# Shaping a minibinder against GD13993

On GD13993, a protein from the melanogaster subgroup of fruit flies, the starting minibinder covered a largely helical surface where aromatic and aliphatic side chains lay among lysines and an arginine. It reached this surface with its first two helices and the loop between them. All structures and effects on binding here are presumably reasonable guesses from a structure prediction model, and none was measured.

Target sequence: MPTFEEIVEKAKNFKNLPSKEEFLEFYGYYKQATVGDCNIEEPEDEEKKARYNAWKSKAGLTAEDAKAYYIEVYKKYAPQYE

Starting binder: QSSLSPKEQLYEMAMRTLKSAILQLRMGDLDVEVAEAQAKASGGGKAKIAAVKAKKKELERRARDATALIRYLENQ

Computed backbone of the complex, before any changes:
């Protein structure tokens, strides 16, 4: 089984950038896995708000669960972008 | 893409470098804010904030360099 860290590295090297919506699926689980519950105030910038909301929506997941969900998102999109 | 010329291969490498840097910058969005929030809570963290800012600057430089190479290759 590849580790979370190995999957993160693979995702950085996708041949094309994910769409905004696809990226947010990765981002939310990634931040929950690596930082934990959202610990910043809502930003003013709309693009930053979207990332903030994706992260905040994952509040309560343990790091292990968030890592597992991140890997599932990777599996969903990897055939398209690897 | 083994059928590409050396110039085309270099172009593809530069494009991959640019895309990877953009993606890493996107993944690191809010990281300064996070580092600042963690430092405020713990009463330390200047080194962590500096490291996050330095990584962001390195990725920005990498993107600029890849963009410059792409532009150069497009003009050849």
């Amino acid at each position: 089984m590849p580790t979370f860290e190995e999957i993160v590295e693979k995702a950085k090297n996708f041949k094309n950038l994910p769409s905004k919506e696809e990226f947010l699926e990765f981002y939310g689980y990634y931040k929950q896995a690596t930082v934990g519950d959202c610990n910043i105030e809502e930003p003013e910038d709309e693009e930053k708000k979207a990332r903030y909301n994706a992260w905040k929506s994952k509040a309560g997941l343990t790091a292990e669960d968030a890592k597992a969900y991140y890997i599932e998102v990777y599996k969903k999109y990897a055939p398209q972008y690897e | 893409q083994s059928s590409l010329s050396p110039k085309e291969q270099l172009y593809e490498m530069a494009m991959r470098t640019l895309k990877s840097a953009i993606l890493q910058l996107r993944m690191g969005d809010l990281d300064v804010e996070v580092a600042e929030a963690q430092a405020k809570a713990s009463g330390g963290g200047k080194a962590k904030i500096a490291a996050v800012k330095a990584k962001k600057k390195e990725l920005e430089r990498r993107a600029r360099d890849a963009t410059a190479l792409i532009r150069y290759l497009e003009n050849q």

Each mutant was built on and compared with the reference, meaning the best design up to that point. Mutations always refer to the binder.

## Helix 3 and helix 1

K55->E reversed a charge in helix 3, where the lysine had no lasting contact with the target. The prediction was enhanced binding, and this mutant became the reference. The glutamate made no lasting contact either, so the interface did not explain the gain. A less positive binder may have suited the basic target surface.

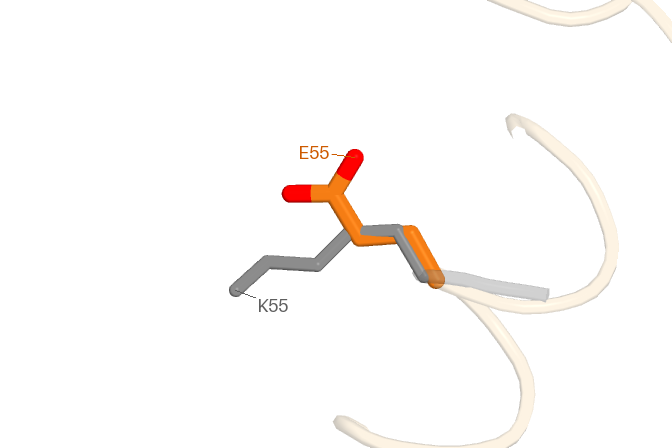
K55->E, with no target residue near enough to draw; close-ups show old side chains in gray, new ones in orange and target residues in blue. The close-ups each come from a single predicted structure, whose polar contacts are dashed; the description keeps to bonds found in a majority of the models.

K19->W replaced a helix 1 lysine that lay along the target's K15, N16 and L17, hydrogen bonding to the K15 backbone and to N16. The model indicated severely impaired binding and could not place the binder reliably. A rigid indole probably could not reproduce the bonds of a slender, flexible lysine.

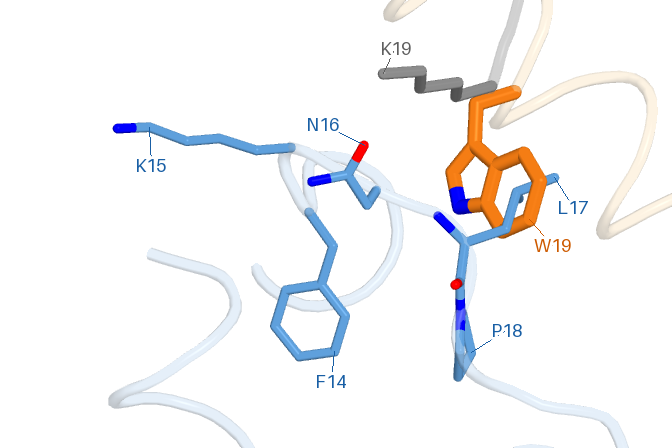
K19->W overlaid on the reference pose, beside target K15, N16 and L17.

## The loop and its flanking helices

M27->F + D29->G + L30->I altered the end of helix 1 and the loop. M27 had rested against the target's F23, Y27 and Y30, D29 had formed a salt bridge with target R51, and L30 had nestled among target Y27, I40, K48, R51 and Y52. With these mutations, the binder was expected to bind far less tightly. No dependable pose emerged, and this mutant alone could not show which change was responsible.

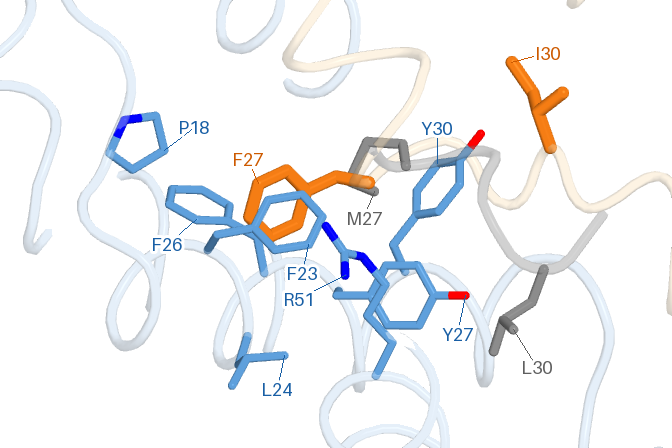
M27->F and L30->I overlaid on the reference pose, near target F23, Y27, Y30 and R51.

A37->G removed a helix 2 methyl group that only grazed the target's N39 and I40. The change was computed to be highly unfavorable, leaving the binding mode uncertain. So little contact hardly explained this, but glycine may have loosened the helix.

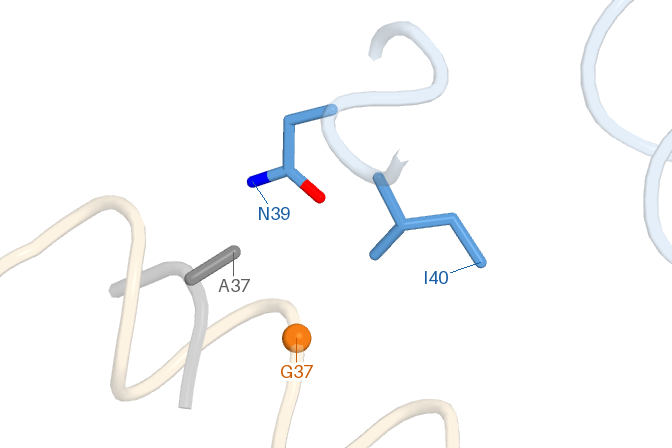
A37->G next to target N39 and I40.

L30->Y put an aromatic ring in place of the loop leucine that sat between target Y27, I40, K48, R51 and Y52. Predicted binding was greatly impaired, with no trustworthy complex. Tyrosine may have been a poor match for the space leucine occupied.

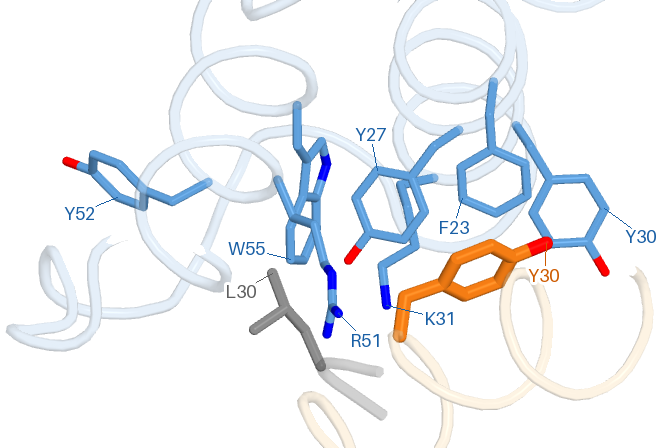
L30->Y with target Y27, R51, Y52 and W55.

M27->L exchanged the methionine touching target F23, Y27 and Y30 for a branched side chain. The prediction was sharply reduced binding, and the placement became unreliable. Although both residues are hydrophobic, methionine's flexible, unbranched chain probably fitted better between the rings.

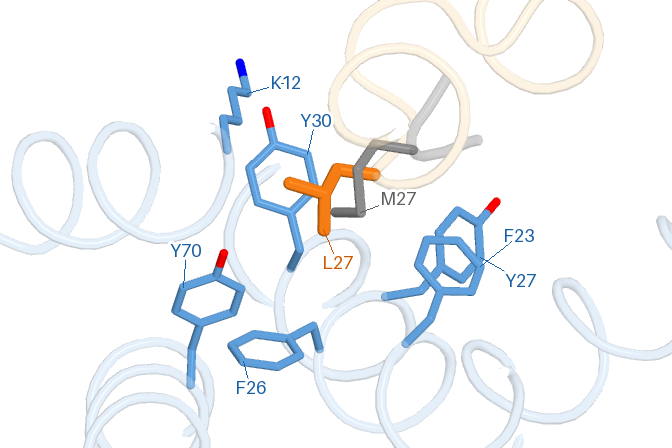
M27->L among target F23, F26, Y27 and Y30.

L30->P returned to the leucine lodged beside target Y27, I40 and Y52. The model indicated impaired binding. Proline kept no stable contact, and helix 1 suffered too: binder K19 lost its hydrogen bond to target N16 and its contact with L17, while binder S20 lost its bond to the target's K12 backbone. Constraining the loop may have shifted the whole binder.

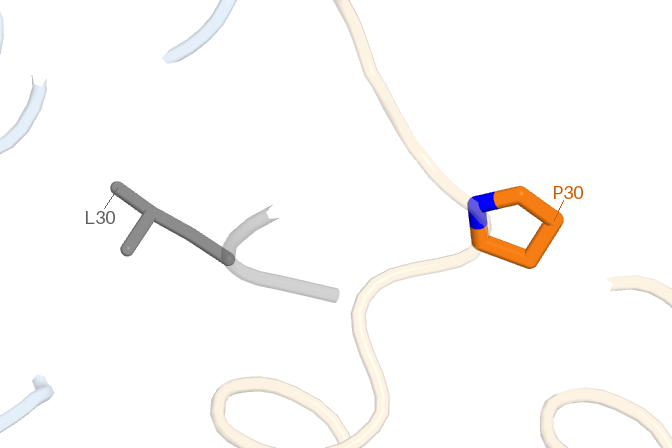
L30->P with the old binder overlaid on the new pose and no target residue near enough to draw.

L30->F offered a ring without a hydroxyl to the same leucine site, bordered by target I40, R51 and Y52. This binder was expected to bind much less tightly and had no convincing pose. Tyrosine's hydroxyl was therefore unlikely to have been its only problem.

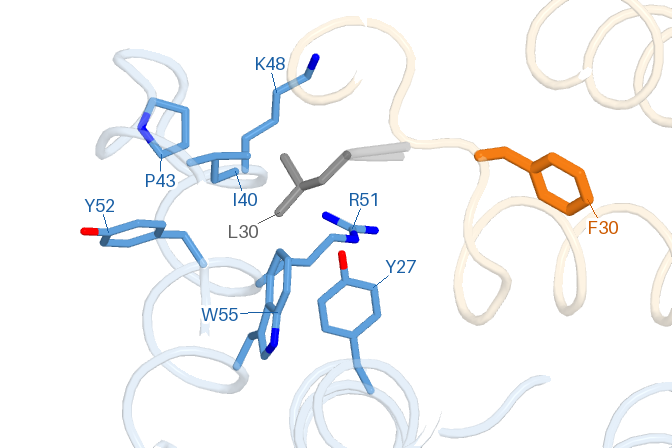
L30->F overlaid on the reference pose, amid target Y27, I40, K48, R51 and Y52.

R26->Q + D29->E + E33->F changed three charged residues. In helix 1, R26 had touched target F23 and made a backbone hydrogen bond with R51, despite their like charges. D29 had paired with target R51, and E33, in helix 2, had touched target I40 and paired with K48. The combination was modelled as very unfavorable, with no settled pose. Disturbing both salt bridges was a plausible cause, though the mutations were not separated.

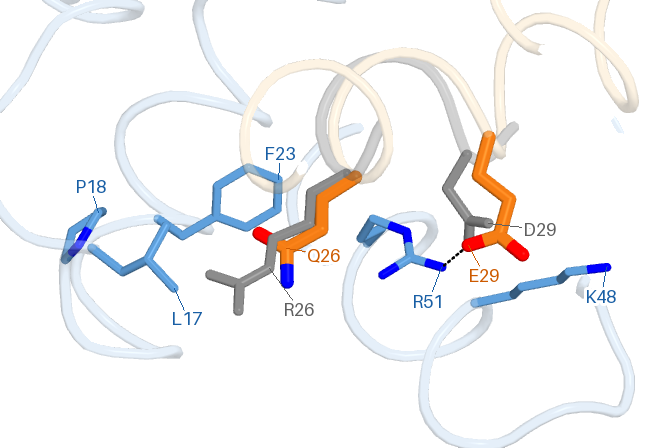
R26->Q and D29->E near target F23, K48 and R51.

D31->Q neutralized the helix 2 aspartate that formed a salt bridge with the target's K31. Predicted binding was badly impaired, and the model could not settle on a complex. Glutamine can hydrogen bond, but the negative charge was probably what this lysine called for.

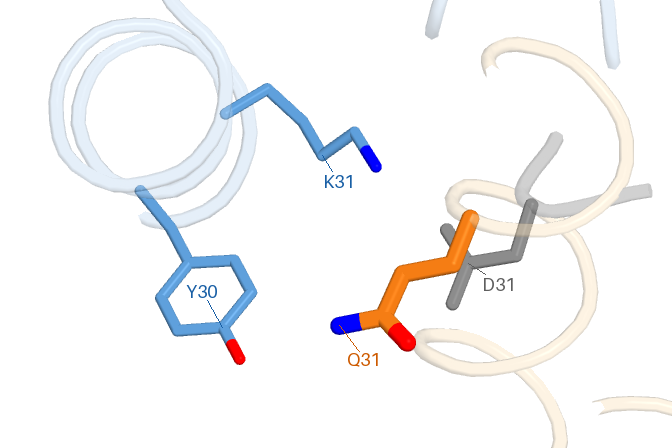
D31->Q overlaid on the reference pose, beside target Y30 and K31.

L30->V shortened the leucine that reached target Y27, I40, K48, R51 and Y52. The prediction was greatly reduced binding, without a reliable pose. Smaller size evidently did not ensure a fit, perhaps because valine branches right beside the backbone.

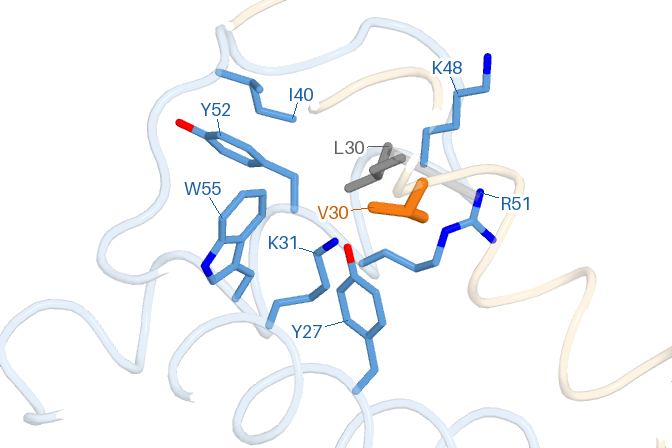
L30->V with target Y27, I40, K48, R51 and Y52.

L30->I kept the volume of that leucine, in its niche by target Y27, I40 and Y52, but moved its branch. The model indicated heavily impaired binding and left the placement unresolved. In this reference, the site seemed to discriminate by shape as well as hydrophobicity. This mutation alone could have accounted for the result of M27->F + D29->G + L30->I.

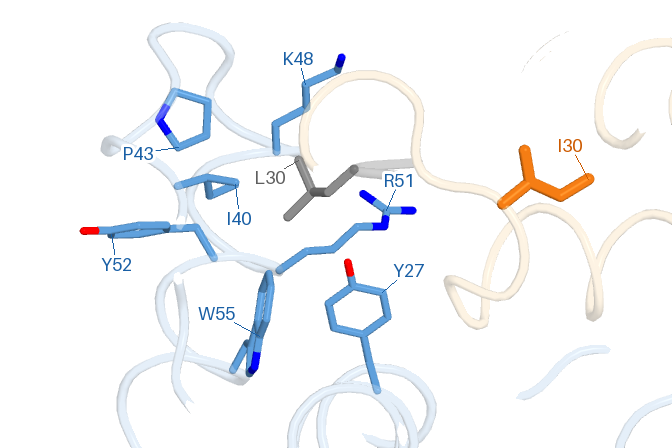
L30->I overlaid on the reference pose, amid target Y27, I40, K48, R51 and Y52.

D29->W replaced the loop aspartate that lay against target K48 and R51 and formed a salt bridge with the latter. The binder was expected to bind far more weakly, and no credible pose was found. Tryptophan probably brought too much bulk while giving up a complementary charge.

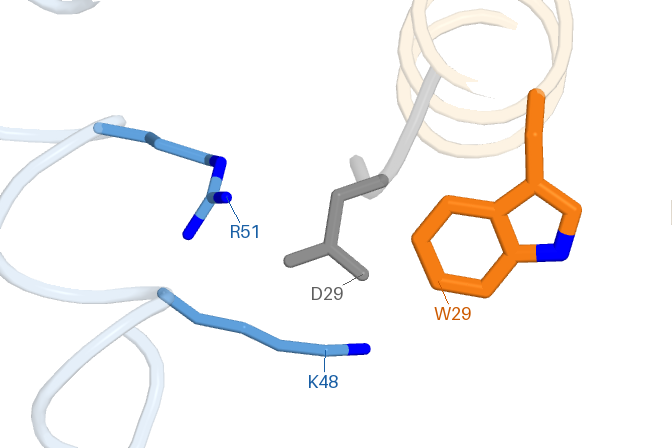
D29->W overlaid on the reference pose, facing target K48 and R51.

## The face of helix 1 and the loop

L23->W + R26->N + L30->G began from a helix 1 leucine touching target P18 and F23, the arginine beside target F23 and R51, and the loop leucine by target Y27, I40 and Y52. The combination was computed to be highly favorable and became the reference.

W23 spread across target A11, K12, F14, L17, P18, F23 and F26, while N26 kept the F23 contact without placing a positive charge near R51. Binder M27 gained target F26, binder D29 hydrogen bonded to target Y30, and binder V34 made a backbone hydrogen bond with target N39. However, G30 had no persistent contact, and D29 let go of target K48 and R51.

The tryptophan may have supplied an anchor that made the loop leucine dispensable, with less repulsion and a more flexible loop possibly helping. None of these mutations was tested alone, so none could take the credit.

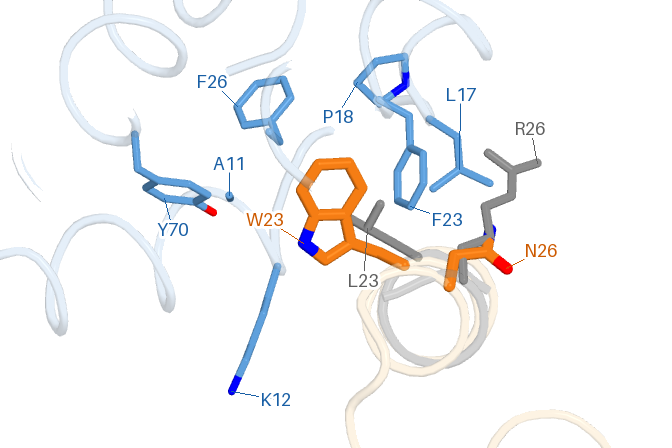
L23->W and R26->N with target A11, K12, L17, P18, F23 and F26.

## The loop and helix 2

D29->I + E33->K + V34->T replaced the aspartate now bonded to target Y30, the glutamate resting on target I40, and the valine touching target V35, W55 and N39. Predicted binding was severely impaired, with no dependable complex. Losing acidic groups near a basic surface, or putting a hydroxyl into a hydrophobic contact, could each have contributed.

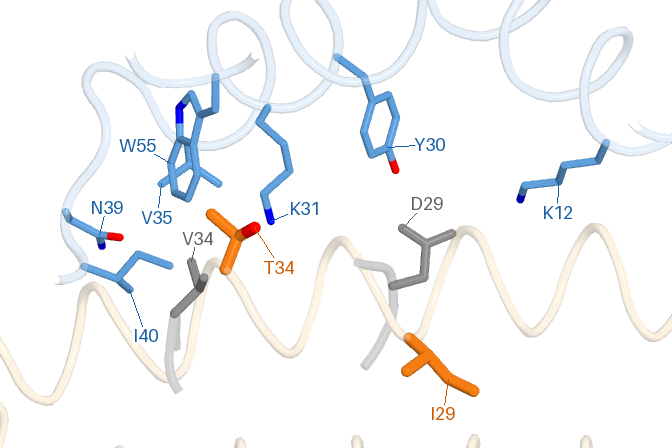
V34->T and D29->I overlaid on the reference pose, near target Y30, K31, V35, N39 and W55.

A37->K lengthened the helix 2 alanine that lay against target N39. The prediction was enhanced binding, and the mutation was kept. K37 formed a salt bridge with target E41, the likely source of the gain, and lysine also suits a helix better than glycine does. Elsewhere, binder N26 met and hydrogen bonded to target R51, and binder D29 gained a backbone hydrogen bond with target Y27. The bonds from D29 to target Y30 and from V34 to target N39 disappeared.

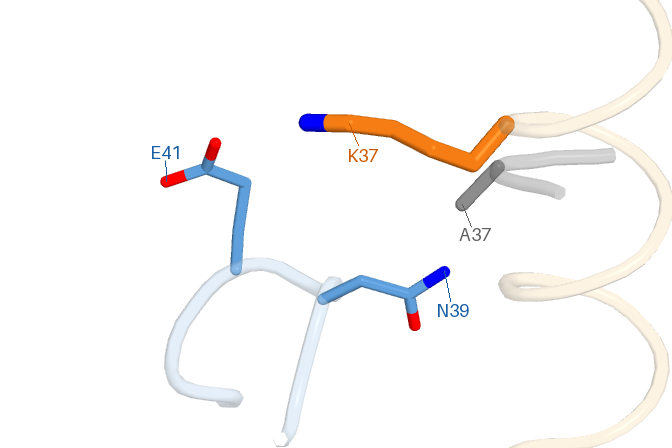
A37->K beside target N39 and E41.

## The whole interface

The best design carried L23->W + R26->N + L30->G + A37->K + K55->E. It was predicted to bind far better than the starting binder, with a confidently modelled interface in which D29 formed salt bridges with target K48 and R51.

Final binder: QSSLSPKEQLYEMAMRTLKSAIWQLNMGDGDVEVAEKQAKASGGGKAKIAAVKAEKKELERRARDATALIRYLENQ

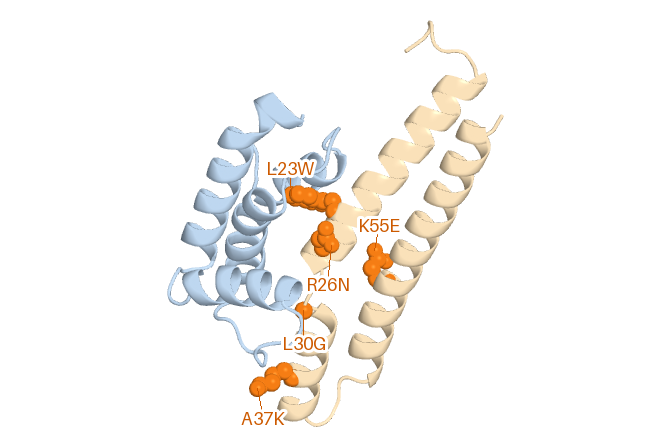
The final complex, with the target in pale blue, the binder in pale orange and the side chains that differ from the start as orange spheres.

The predictions favored a hydrophobic center on helix 1: a flexible methionine at binder position 27 against the target's aromatic rings, and tryptophan at 23, which arrived together with a neutral asparagine at 26 and glycine at 30. Around this center they favored matched polar groups, with lysine at 19 for the target's K15 and N16, aspartate at 29 for its K48 and R51, aspartate at 31 for its K31, and lysine at 37 for its E41. The best design also retained binder V34 against target V35 and W55.

They disfavored tryptophan at binder positions 19 or 29, leucine at 27, loss of the charge at 31 and glycine at 37. Aromatic, beta-branched and proline replacements at 30 all fared worse than leucine, which was successfully replaced only when helix 1 changed with it.